Minibinder variants against enterobactin synthase component D

Target, enterobactin synthase component D: MKTRFSFIDLTLPTVTQRIIVTHYDVNTLESEDLLILPHYQTLVRAVPQRKAEHLAGRLAAREALRGLNCEARLLAVGSHRQPLWPEGIIGSISHTASLALAAVAKDSGRLCGLGIDIESVLSSKQTEEIIDGVIQREEYALLRQATLSVEEALTIIFSAKESLFKALFRHVGEYFEFSAAHITMLSPQTQRFTLQLVQPLTATLPAGMTFNGQWHYLDGKIVTLIRF

Starting minibinder: MNFREKLYRVDVILKEVIEILKEEFGVTILAKTVDEEDSGEFLVKIIYEVDGRIDRREVRFDPETITVEGLLILLVKAIFGEN

Here is the predicted structure of the unmutated complex.
């Protein structure tokens, strides 16, 4: 499969987080390309787009691991279809039809997390269909941004909540609703946001806890990052 | 050079330039992207803050010949030059 890399570095208060971007074209995928994956058998019946995006995500993750001076391997899949990160590493993968993103960091052994997500900007119709499932009444004021459309603002909030879910999943271990967290700040000028838990998720993740993140534009799409 | 070698070289140069921009010019880099264009040039996009203002610039250069001084000049001209 024809691929190339680029990367995004996002400056956080105490660290810079790198996101590896694999640019790929599903039309250049060949069946032999999947044989490098330890779990290629789980993909033999997938449609070409799913094969391509999965491979591209694993290539991005391998490149991200090389950046940490870790043993850079193509990651296997666990029993819940999750990537099997190396010991001492936290990571997150996300993809679109032509882009696959991966981010990795050292596991501090404390309450830490890493989540990334990439989304195409929602259409007006998609926005109407999902808005009530993504945000609560308390959050509606943040959709009124002078420099963002409602579609763009909702896309950022949706993606931010997806990134939060990914960042917290290693601590929570189960699904939780979009309503478990509220967007409390959205700054188009700095491309920063804050999410706050409105219900406890675990003993170490109480209601009121806040998570800061960023968004970035890539190929007309929105990328969100949460790292703590 | 392959992409990984070019990226590594540019990363080392960018790290030093970013430190100089902060220390000598008061410029704080908030985000950056690096991409290789079809020409073989690198496209670097920055989001930065200086004097309480936030703005965006991009520069292009040859990753195999660029130096710390060369990239610093490009970025200073992009940030402080006339638009």
């Amino acid at each position: 499969m024809k691929t190339r890399f680029s990367f995004i570095d996002l400056t956080l208060p105490t660290v810079t987080q790198r996101i590896i971007v694999t640019h790929y074209d599903v039309n250049t995928l060949e069946s032999e390309d999947l044989l490098i994956l330890p779990h290629y058998q789980t993909l033999v019946r997938a449609v070409p787009q799913r094969k391509a995006e999965h491979l591209a995500g694993r290539l991005a993750a391998r490149e991200a691991l090389r950046g940490l001076n870790c043993e850079a391997r193509l990651l296997a899949v666990g029993s819940h279809r999750q990537p099997l990160w190396p010991e001492g590493i936290i990571g997150s993968i996300s993809h679109t039809a032509s882009l696959a993103l991966a981010a990795v960091a050292k596991d501090s052994g404390r309450l830490c997390g890493l989540g990334i997500d990439i989304e195409s900007v929602l259409s007006s119709k998609q926005t109407e269909e999902i808005i009530d499932g993504v945000i609560q009444r308390e959050e509606y004021a943040l959709l009124r941004q002078a420099t963002l459309s409602v579609e763009e603002a909702l896309t950022i909030i949706f993606s931010a909540k997806e990134s939060l879910f990914k960042a917290l999943f290693r601590h929570v271990g189960e699904y939780f609703e979009f309503s478990a967290a509220h967007i409390t700040m959205l700054s188009p000028q700095t491309q920063r946001f804050t999410l706050q838990l409105v219900q406890p998720l675990t003993a170490t993740l109480p209601a009121g806890m806040t998570f800061n993140g960023q968004w970035h534009y890539l190929d007309g799409k929105i990328v969100t990052l949460i790292r703590f | 050079m392959n992409f990984r070698e070019k990226l590594y070289r540019v990363d080392v140069i960018l790290k030093e330039v970013i430190e100089i921009l902060k220390e000598e010019f008061g410029v704080t880099i908030l985000a950056k992207t690096v991409d290789e264009e079809d020409s073989g040039e690198f496209l670097v996009k920055i989001i930065y803050e200086v004097d309480g203002r936030i703005d965006r610039r991009e520069v292009r250069f040859d990753p195999e010949t660029i130096t710390v001084e060369g990239l610093l000049i490009l970025l200073v001209k992009a940030i402080f030059g006339e638009n």

All structures and mutation effects described here came from computation, and none was measured in an experiment.

1. The first variant combined p.Phe3Trp in the binder's first helix with p.Thr33Met in its first strand. Phe3 had rested against target Phe5, and Thr33 against target Ile8 and His216. The prediction was essentially unchanged, and the starting design remained the parent sequence. Trp3 kept the contact with target Phe5 and also reached Glu63, while Met33 stayed on target Ile8 but left His216. The mutations may have offset each other, or neither may have mattered much.

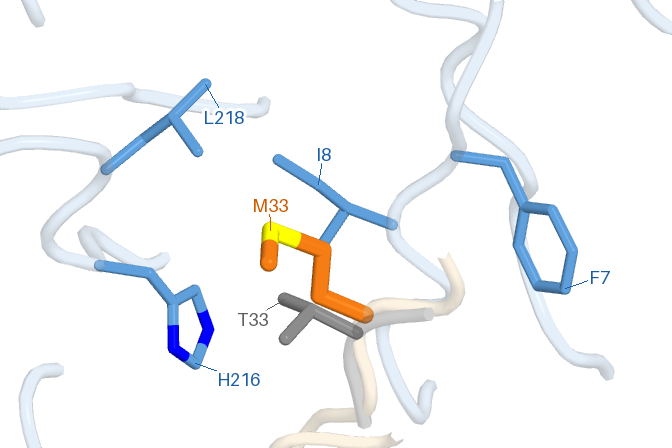
The p.Thr33Met site, with the old side chain in gray, the new one in orange, and target Phe7, Ile8, His216 and Leu218 in blue. The close-ups each come from a single predicted structure, whose polar contacts are dashed; the text counts only contacts that most of the models share.

2. In the binder's second strand, p.Ile47Phe replaced a residue that had only grazed target Gln191 and His216. The result was a large predicted gain, and this variant became the parent sequence. Phe47 lay against target Gln191. The longer, flat aromatic side chain probably filled a space that isoleucine could hardly reach across.

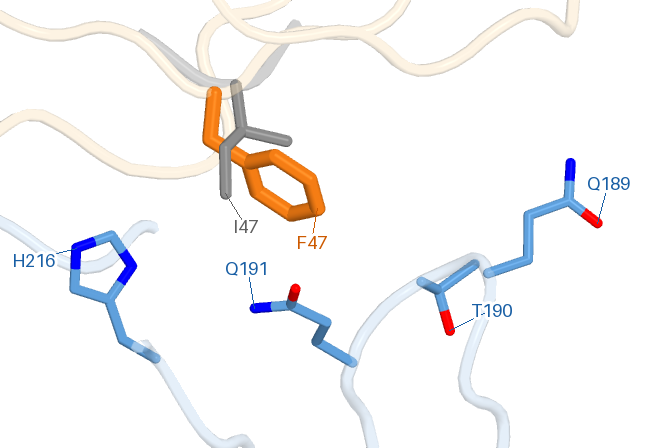
The p.Ile47Phe site beside target Gln189, Thr190, Gln191 and His216.

3. Two mutations were made in the binder's first helix, p.Leu7Ser and p.Asp11Gly. Leu7 had leaned on target Phe7, and Asp11 had formed a salt bridge with target Arg18 while lying near the similarly charged target Asp9. A large predicted loss followed, and both were dropped. Ser7 still touched target Phe7, and binder Phe3 picked up target Ser6 and Phe7, but Gly11 made no lasting contact. The missing salt bridge, a smaller hydrophobic surface and glycine's tendency to loosen helices could each have contributed.

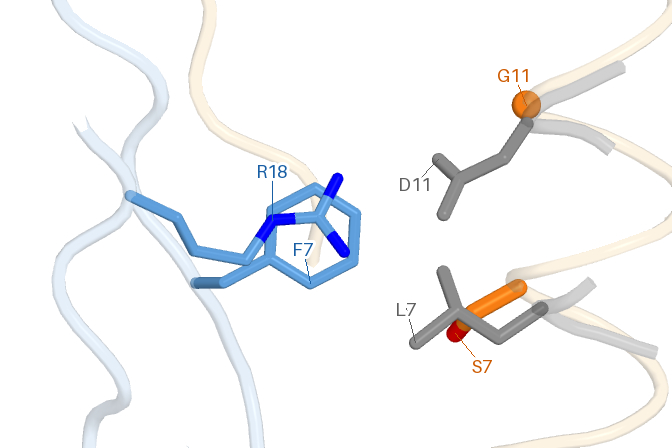
The p.Leu7Ser and p.Asp11Gly sites with target Phe7 and Arg18.

4. The single mutation p.Asp11Met put an uncharged, hydrophobic side chain in place of the binder aspartate that paired with target Arg18. It gave a large predicted loss and was not kept. The binder could no longer be placed reliably on the target, so no new contacts could be read. This suggested that attraction to target Arg18 outweighed any repulsion from target Asp9.

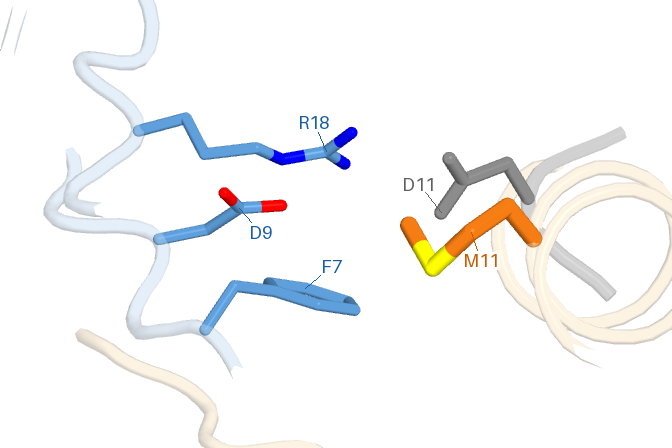
The p.Asp11Met site with target Phe7, Asp9 and Arg18.

5. Farther along the binder's first helix, p.Phe25Leu changed a residue with no consistent target contact. The predicted effect was neutral, leaving the parent sequence as it was. Leu25 also stayed clear of the target, although binder Phe47 added a contact with target Thr190. Away from the interface, one hydrophobic residue apparently served about as well as the other.

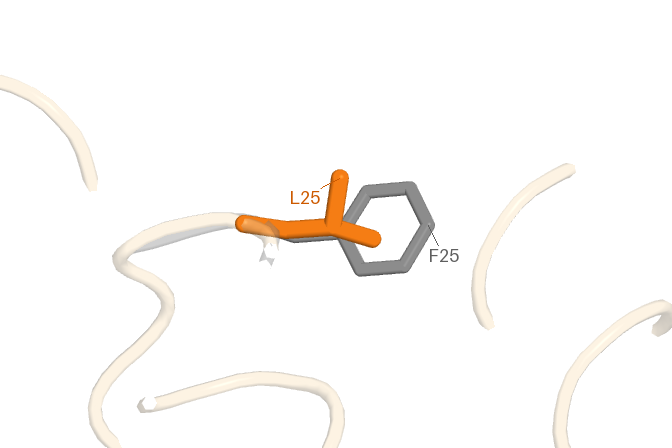
The p.Phe25Leu site, with no target residue near enough to be drawn.

6. The mutation p.Arg4Lys exchanged one positive side chain for another in the binder's first helix. Binder Arg4 had made a salt bridge with target Glu63 and lain against target Arg66, despite sharing its charge. The variant showed a predicted loss and was set aside. Lys4 had neither the bridge nor the packing, yet remained near the positive charge of target Arg66. Arginine's longer reach and broad guanidinium group seemed to provide something that charge alone did not.

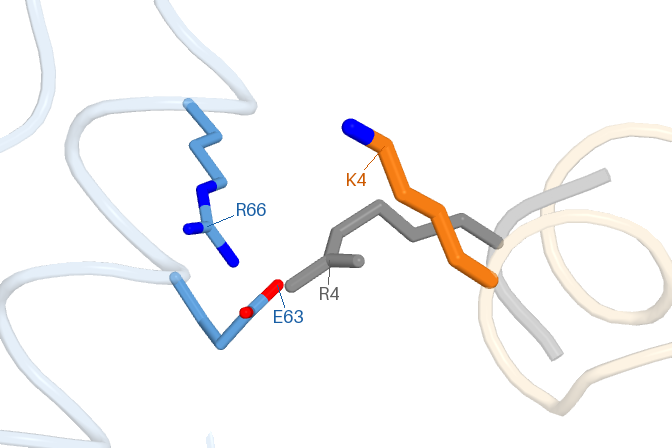
The p.Arg4Lys site with target Glu63 and Arg66.

7. This variant paired p.Leu7Glu in the binder's first helix with p.Ile29Leu in its first strand. Leu7 had contacted target Phe7, and the Ile29 backbone had hydrogen-bonded to target Thr11. Together they produced a predicted loss, and neither was carried forward. Glu7 still met target Phe7 and gained a salt bridge with target Arg18, Leu29 kept the backbone bond, and binder Phe47 reached target Thr190. These contacts did not account for the loss. A carboxylate beside an aromatic ring may have paid a cost for shedding water, but an effect of Leu29 could not be excluded.

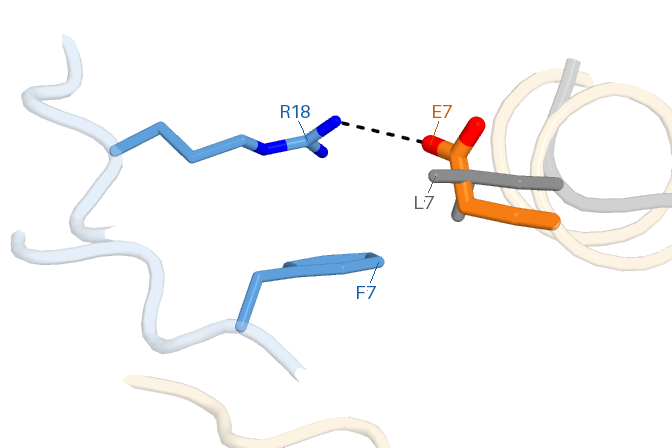
The p.Leu7Glu site with target Phe7 and Arg18.

8. In the binder's first strand, p.Ala31Arg replaced a small residue that had lightly brushed target Asp9, Leu10, Thr11 and His216. The predicted loss was large, so alanine stayed. No dependable arrangement of the complex emerged. Position 31 lay between binder residues whose backbones paired with a target strand, and arginine probably did not fit in such close quarters.

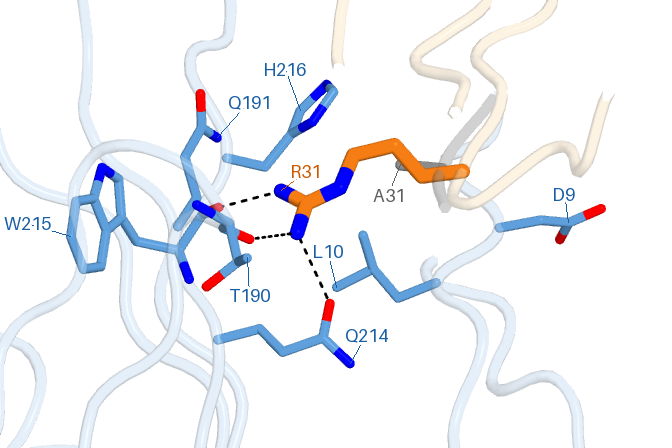
The p.Ala31Arg site among target Asp9, Leu10, Thr190, Gln191, Gln214, Trp215 and His216.

9. With p.Arg4Glu, the charge was reversed at the binder helix position that had bridged to target Glu63 and rested on target Arg66. This brought a predicted loss, and the parent sequence was retained. Glu4 lay against target Arg66 and formed a salt bridge with it, but now had the negative target Glu63 nearby. Pairing with Arg66 appeared to be a poor substitute for pairing with Glu63.

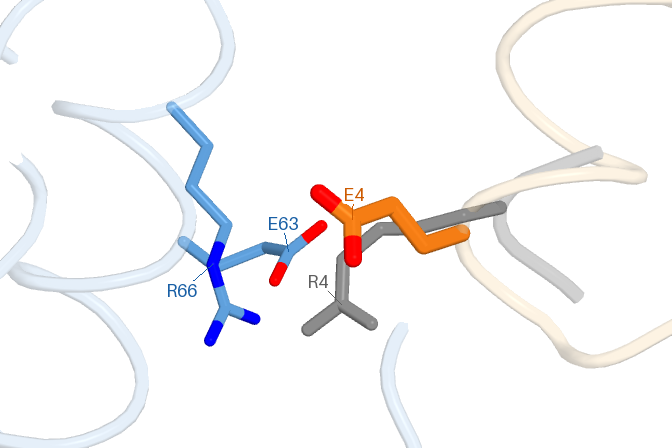
The p.Arg4Glu site with target Glu63 and Arg66.

10. The helix mutation p.Arg4Tyr came with the strand mutation p.Ile29Asn. Binder Arg4 had engaged target Glu63 and Arg66, and Ile29 had bonded through its backbone to target Thr11. The pair was discarded after a predicted loss. Tyr4 touched target Arg66 but offered no charge for Glu63, while Asn29 preserved the backbone bond. Asn29 may have played a part, but the missing Glu63 bridge was common to the lysine, glutamate and tyrosine variants and was the simplest explanation.

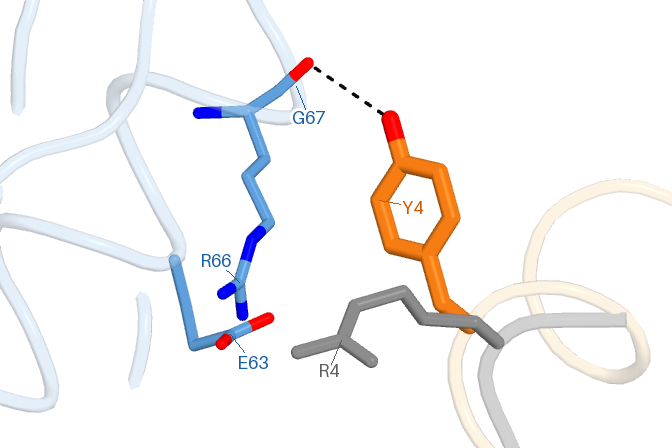
The p.Arg4Tyr site with target Glu63, Arg66 and Gly67.

11. Two positive binder residues became negative through p.Lys32Asp in the first strand and p.Arg56Glu in the third. Lys32 had held target Asp9 by backbone hydrogen bonding, packing and a salt bridge, and Arg56 had hydrogen-bonded to target Gln191. The outcome was a large predicted loss, and both mutations were left behind. The modelled complex was too uncertain to give contacts. Repulsion between Asp32 and target Asp9 was a plausible cause, though it could not be separated from the effect of Glu56.

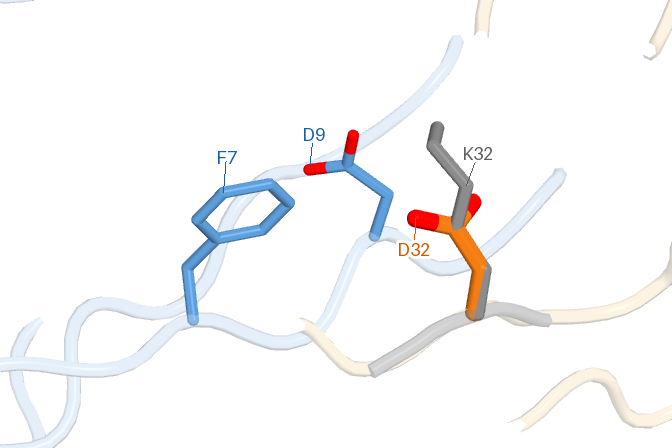
The p.Lys32Asp site with target Phe7 and Asp9.

12. In the binder's third strand, p.Ile54Arg altered a residue that had sat against the target loop at Gln189 and Thr190. A predicted loss resulted, and isoleucine was kept. Arg54 still touched target Thr190 and formed a hydrogen bond to the backbone of target Gln189. That bond may not have repaid the lost packing on Gln189 and the cost of confining a long, charged side chain.

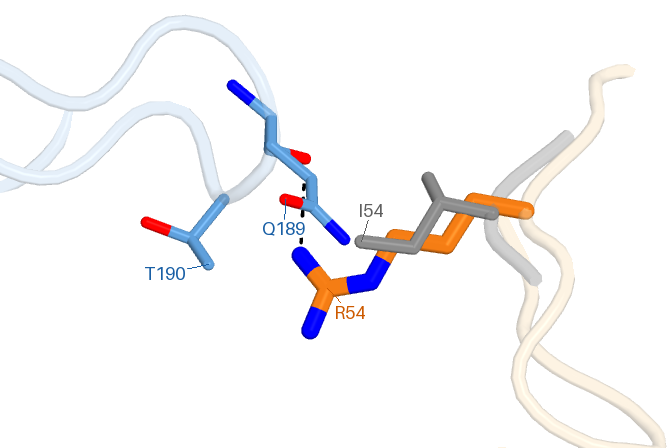
The p.Ile54Arg site with target Gln189 and Thr190.

13. This variant joined p.Asp11Asn in the binder's first helix to p.Val34Tyr in its first strand. Asp11 had paired with target Arg18, and Val34 had met target Phe7 through both backbone hydrogen bonding and packing. They caused a large predicted loss and were not adopted. The binder's position on the target became uncertain. Asparagine removed the charge facing Arg18, and tyrosine may have crowded the strand pairing at Phe7, so either could have been responsible.

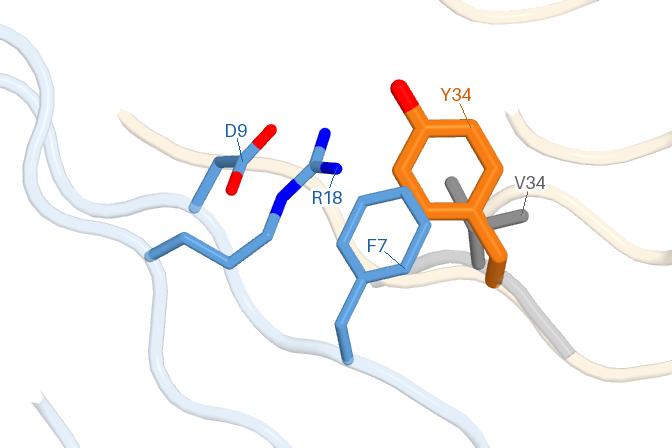
The p.Val34Tyr site, with the variant laid onto the pose of the parent sequence, beside target Phe7, Asp9 and Arg18.

14. The mutations p.Phe3Gln, in the binder's first helix, and p.Leu43Val, in its second strand, were made together. Phe3 had rested on target Phe5, whereas Leu43 had no persistent target contact. A large predicted gain made this the new parent sequence. Gln3 kept the packing on target Phe5 and added a hydrogen bond to its backbone, while Val43 stayed out of the interface. Elsewhere, binder Leu7 reached target Phe5, binder Asp11 settled against target Phe7, and the backbone of binder Glu36 bonded to target Arg4. The glutamine amide may have anchored this end of the interface, although Val43 could have helped by adjusting the binder's own fold.

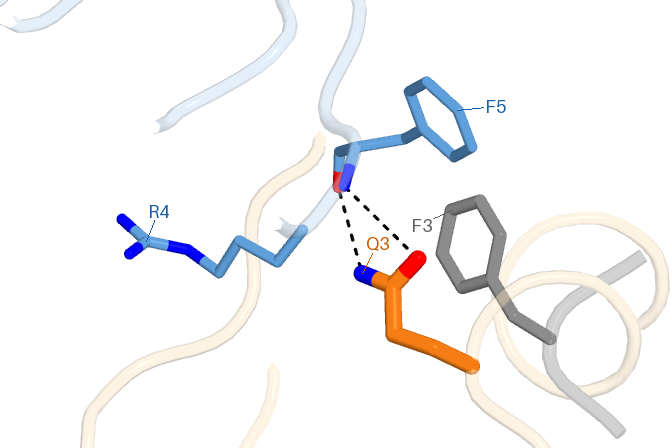
The p.Phe3Gln site with target Arg4 and Phe5.

15. In the new parent sequence, p.Gln3Leu replaced the helix residue that both touched target Phe5 and bonded to its backbone. It led to a predicted loss, and glutamine remained. Leu3 lay against target Arg4 instead, without either interaction with Phe5. Since Val43 was unchanged, this supported a role for Gln3 itself, probably through a hydrogen bond that a hydrocarbon side chain cannot make.

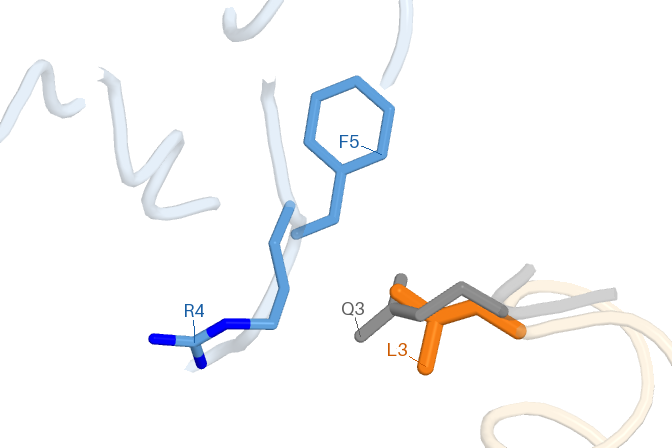
The p.Gln3Leu site with target Arg4 and Phe5.

16. The helix mutation p.Asp11Gly was combined with p.Phe47Ile in the binder's second strand. Asp11 had touched target Phe7 and bridged to target Arg18, and Phe47 had covered target Thr190 and Gln191. There was a predicted loss, and the parent sequence stood. Gly11 only skimmed target Phe7, and Ile47 scarcely reached target Gln191 and His216. Binder Gln3 and Leu7 gained contacts with target Arg4 and Ser6, respectively, and binder Lys32 was no longer near target Arg18. These shifts apparently did not make up for the lost salt bridge and aromatic packing, whose separate shares were unresolved.

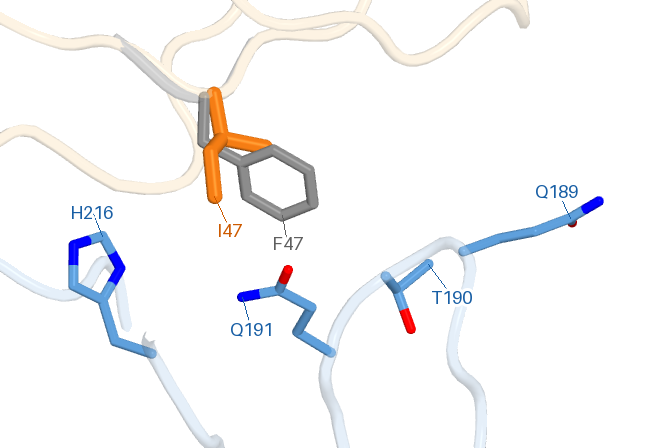
The p.Phe47Ile site with target Gln189, Thr190, Gln191 and His216.

The best design overall was variant 14, which carried p.Phe3Gln, p.Leu43Val and p.Ile47Phe. It showed a large predicted gain over the start, and its interface was modelled with confidence.

Final minibinder: MNQREKLYRVDVILKEVIEILKEEFGVTILAKTVDEEDSGEFVVKIFYEVDGRIDRREVRFDPETITVEGLLILLVKAIFGEN

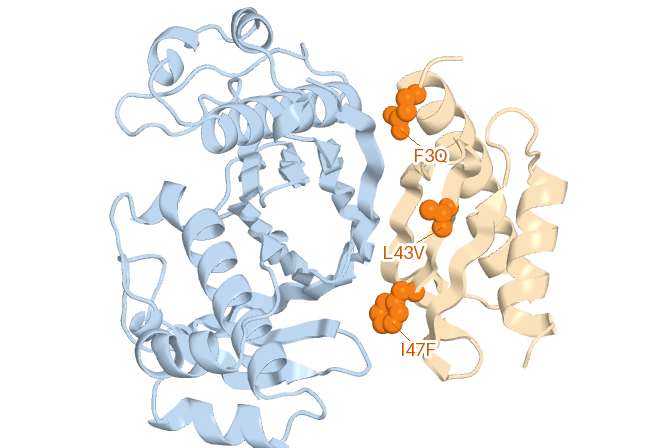
The whole final complex, with the target in pale blue, the binder in pale orange and the side chains that differ from the start as orange spheres.

The predictions favored a binder that laid a strand along the target's, with backbone hydrogen bonds from binder Leu30, Lys32 and Val34 to target Thr11, Asp9 and Phe7, respectively. Opposite charges accompanied this pairing, with binder Lys32 facing target Asp9 and binder Asp35 facing target Arg4, and binder Thr33 bonded to target His216. Small alanine was preferred to arginine at binder position 31. At the neighboring target patch of Thr190 and Gln191, the predictions favored an aromatic ring at binder position 47, with binder Arg56 supplying a hydrogen bond and isoleucine preferred to arginine at 54.

On the binder's helix, they favored glutamine at 3 for the backbone of target Phe5, arginine at 4 for target Glu63, hydrophobic leucine at 7 for target Phe5 and Phe7, and negative aspartate at 11 for target Arg18. The clearest things to avoid were giving up the salt bridges at binder positions 4 and 11 and placing a long, charged residue at 31. Polar residues at 7, acids at 32 and 56, and tyrosine at 34 also accompanied predicted losses, but were tested only in paired mutations. A new salt bridge or hydrogen bond did not by itself ensure a predicted gain.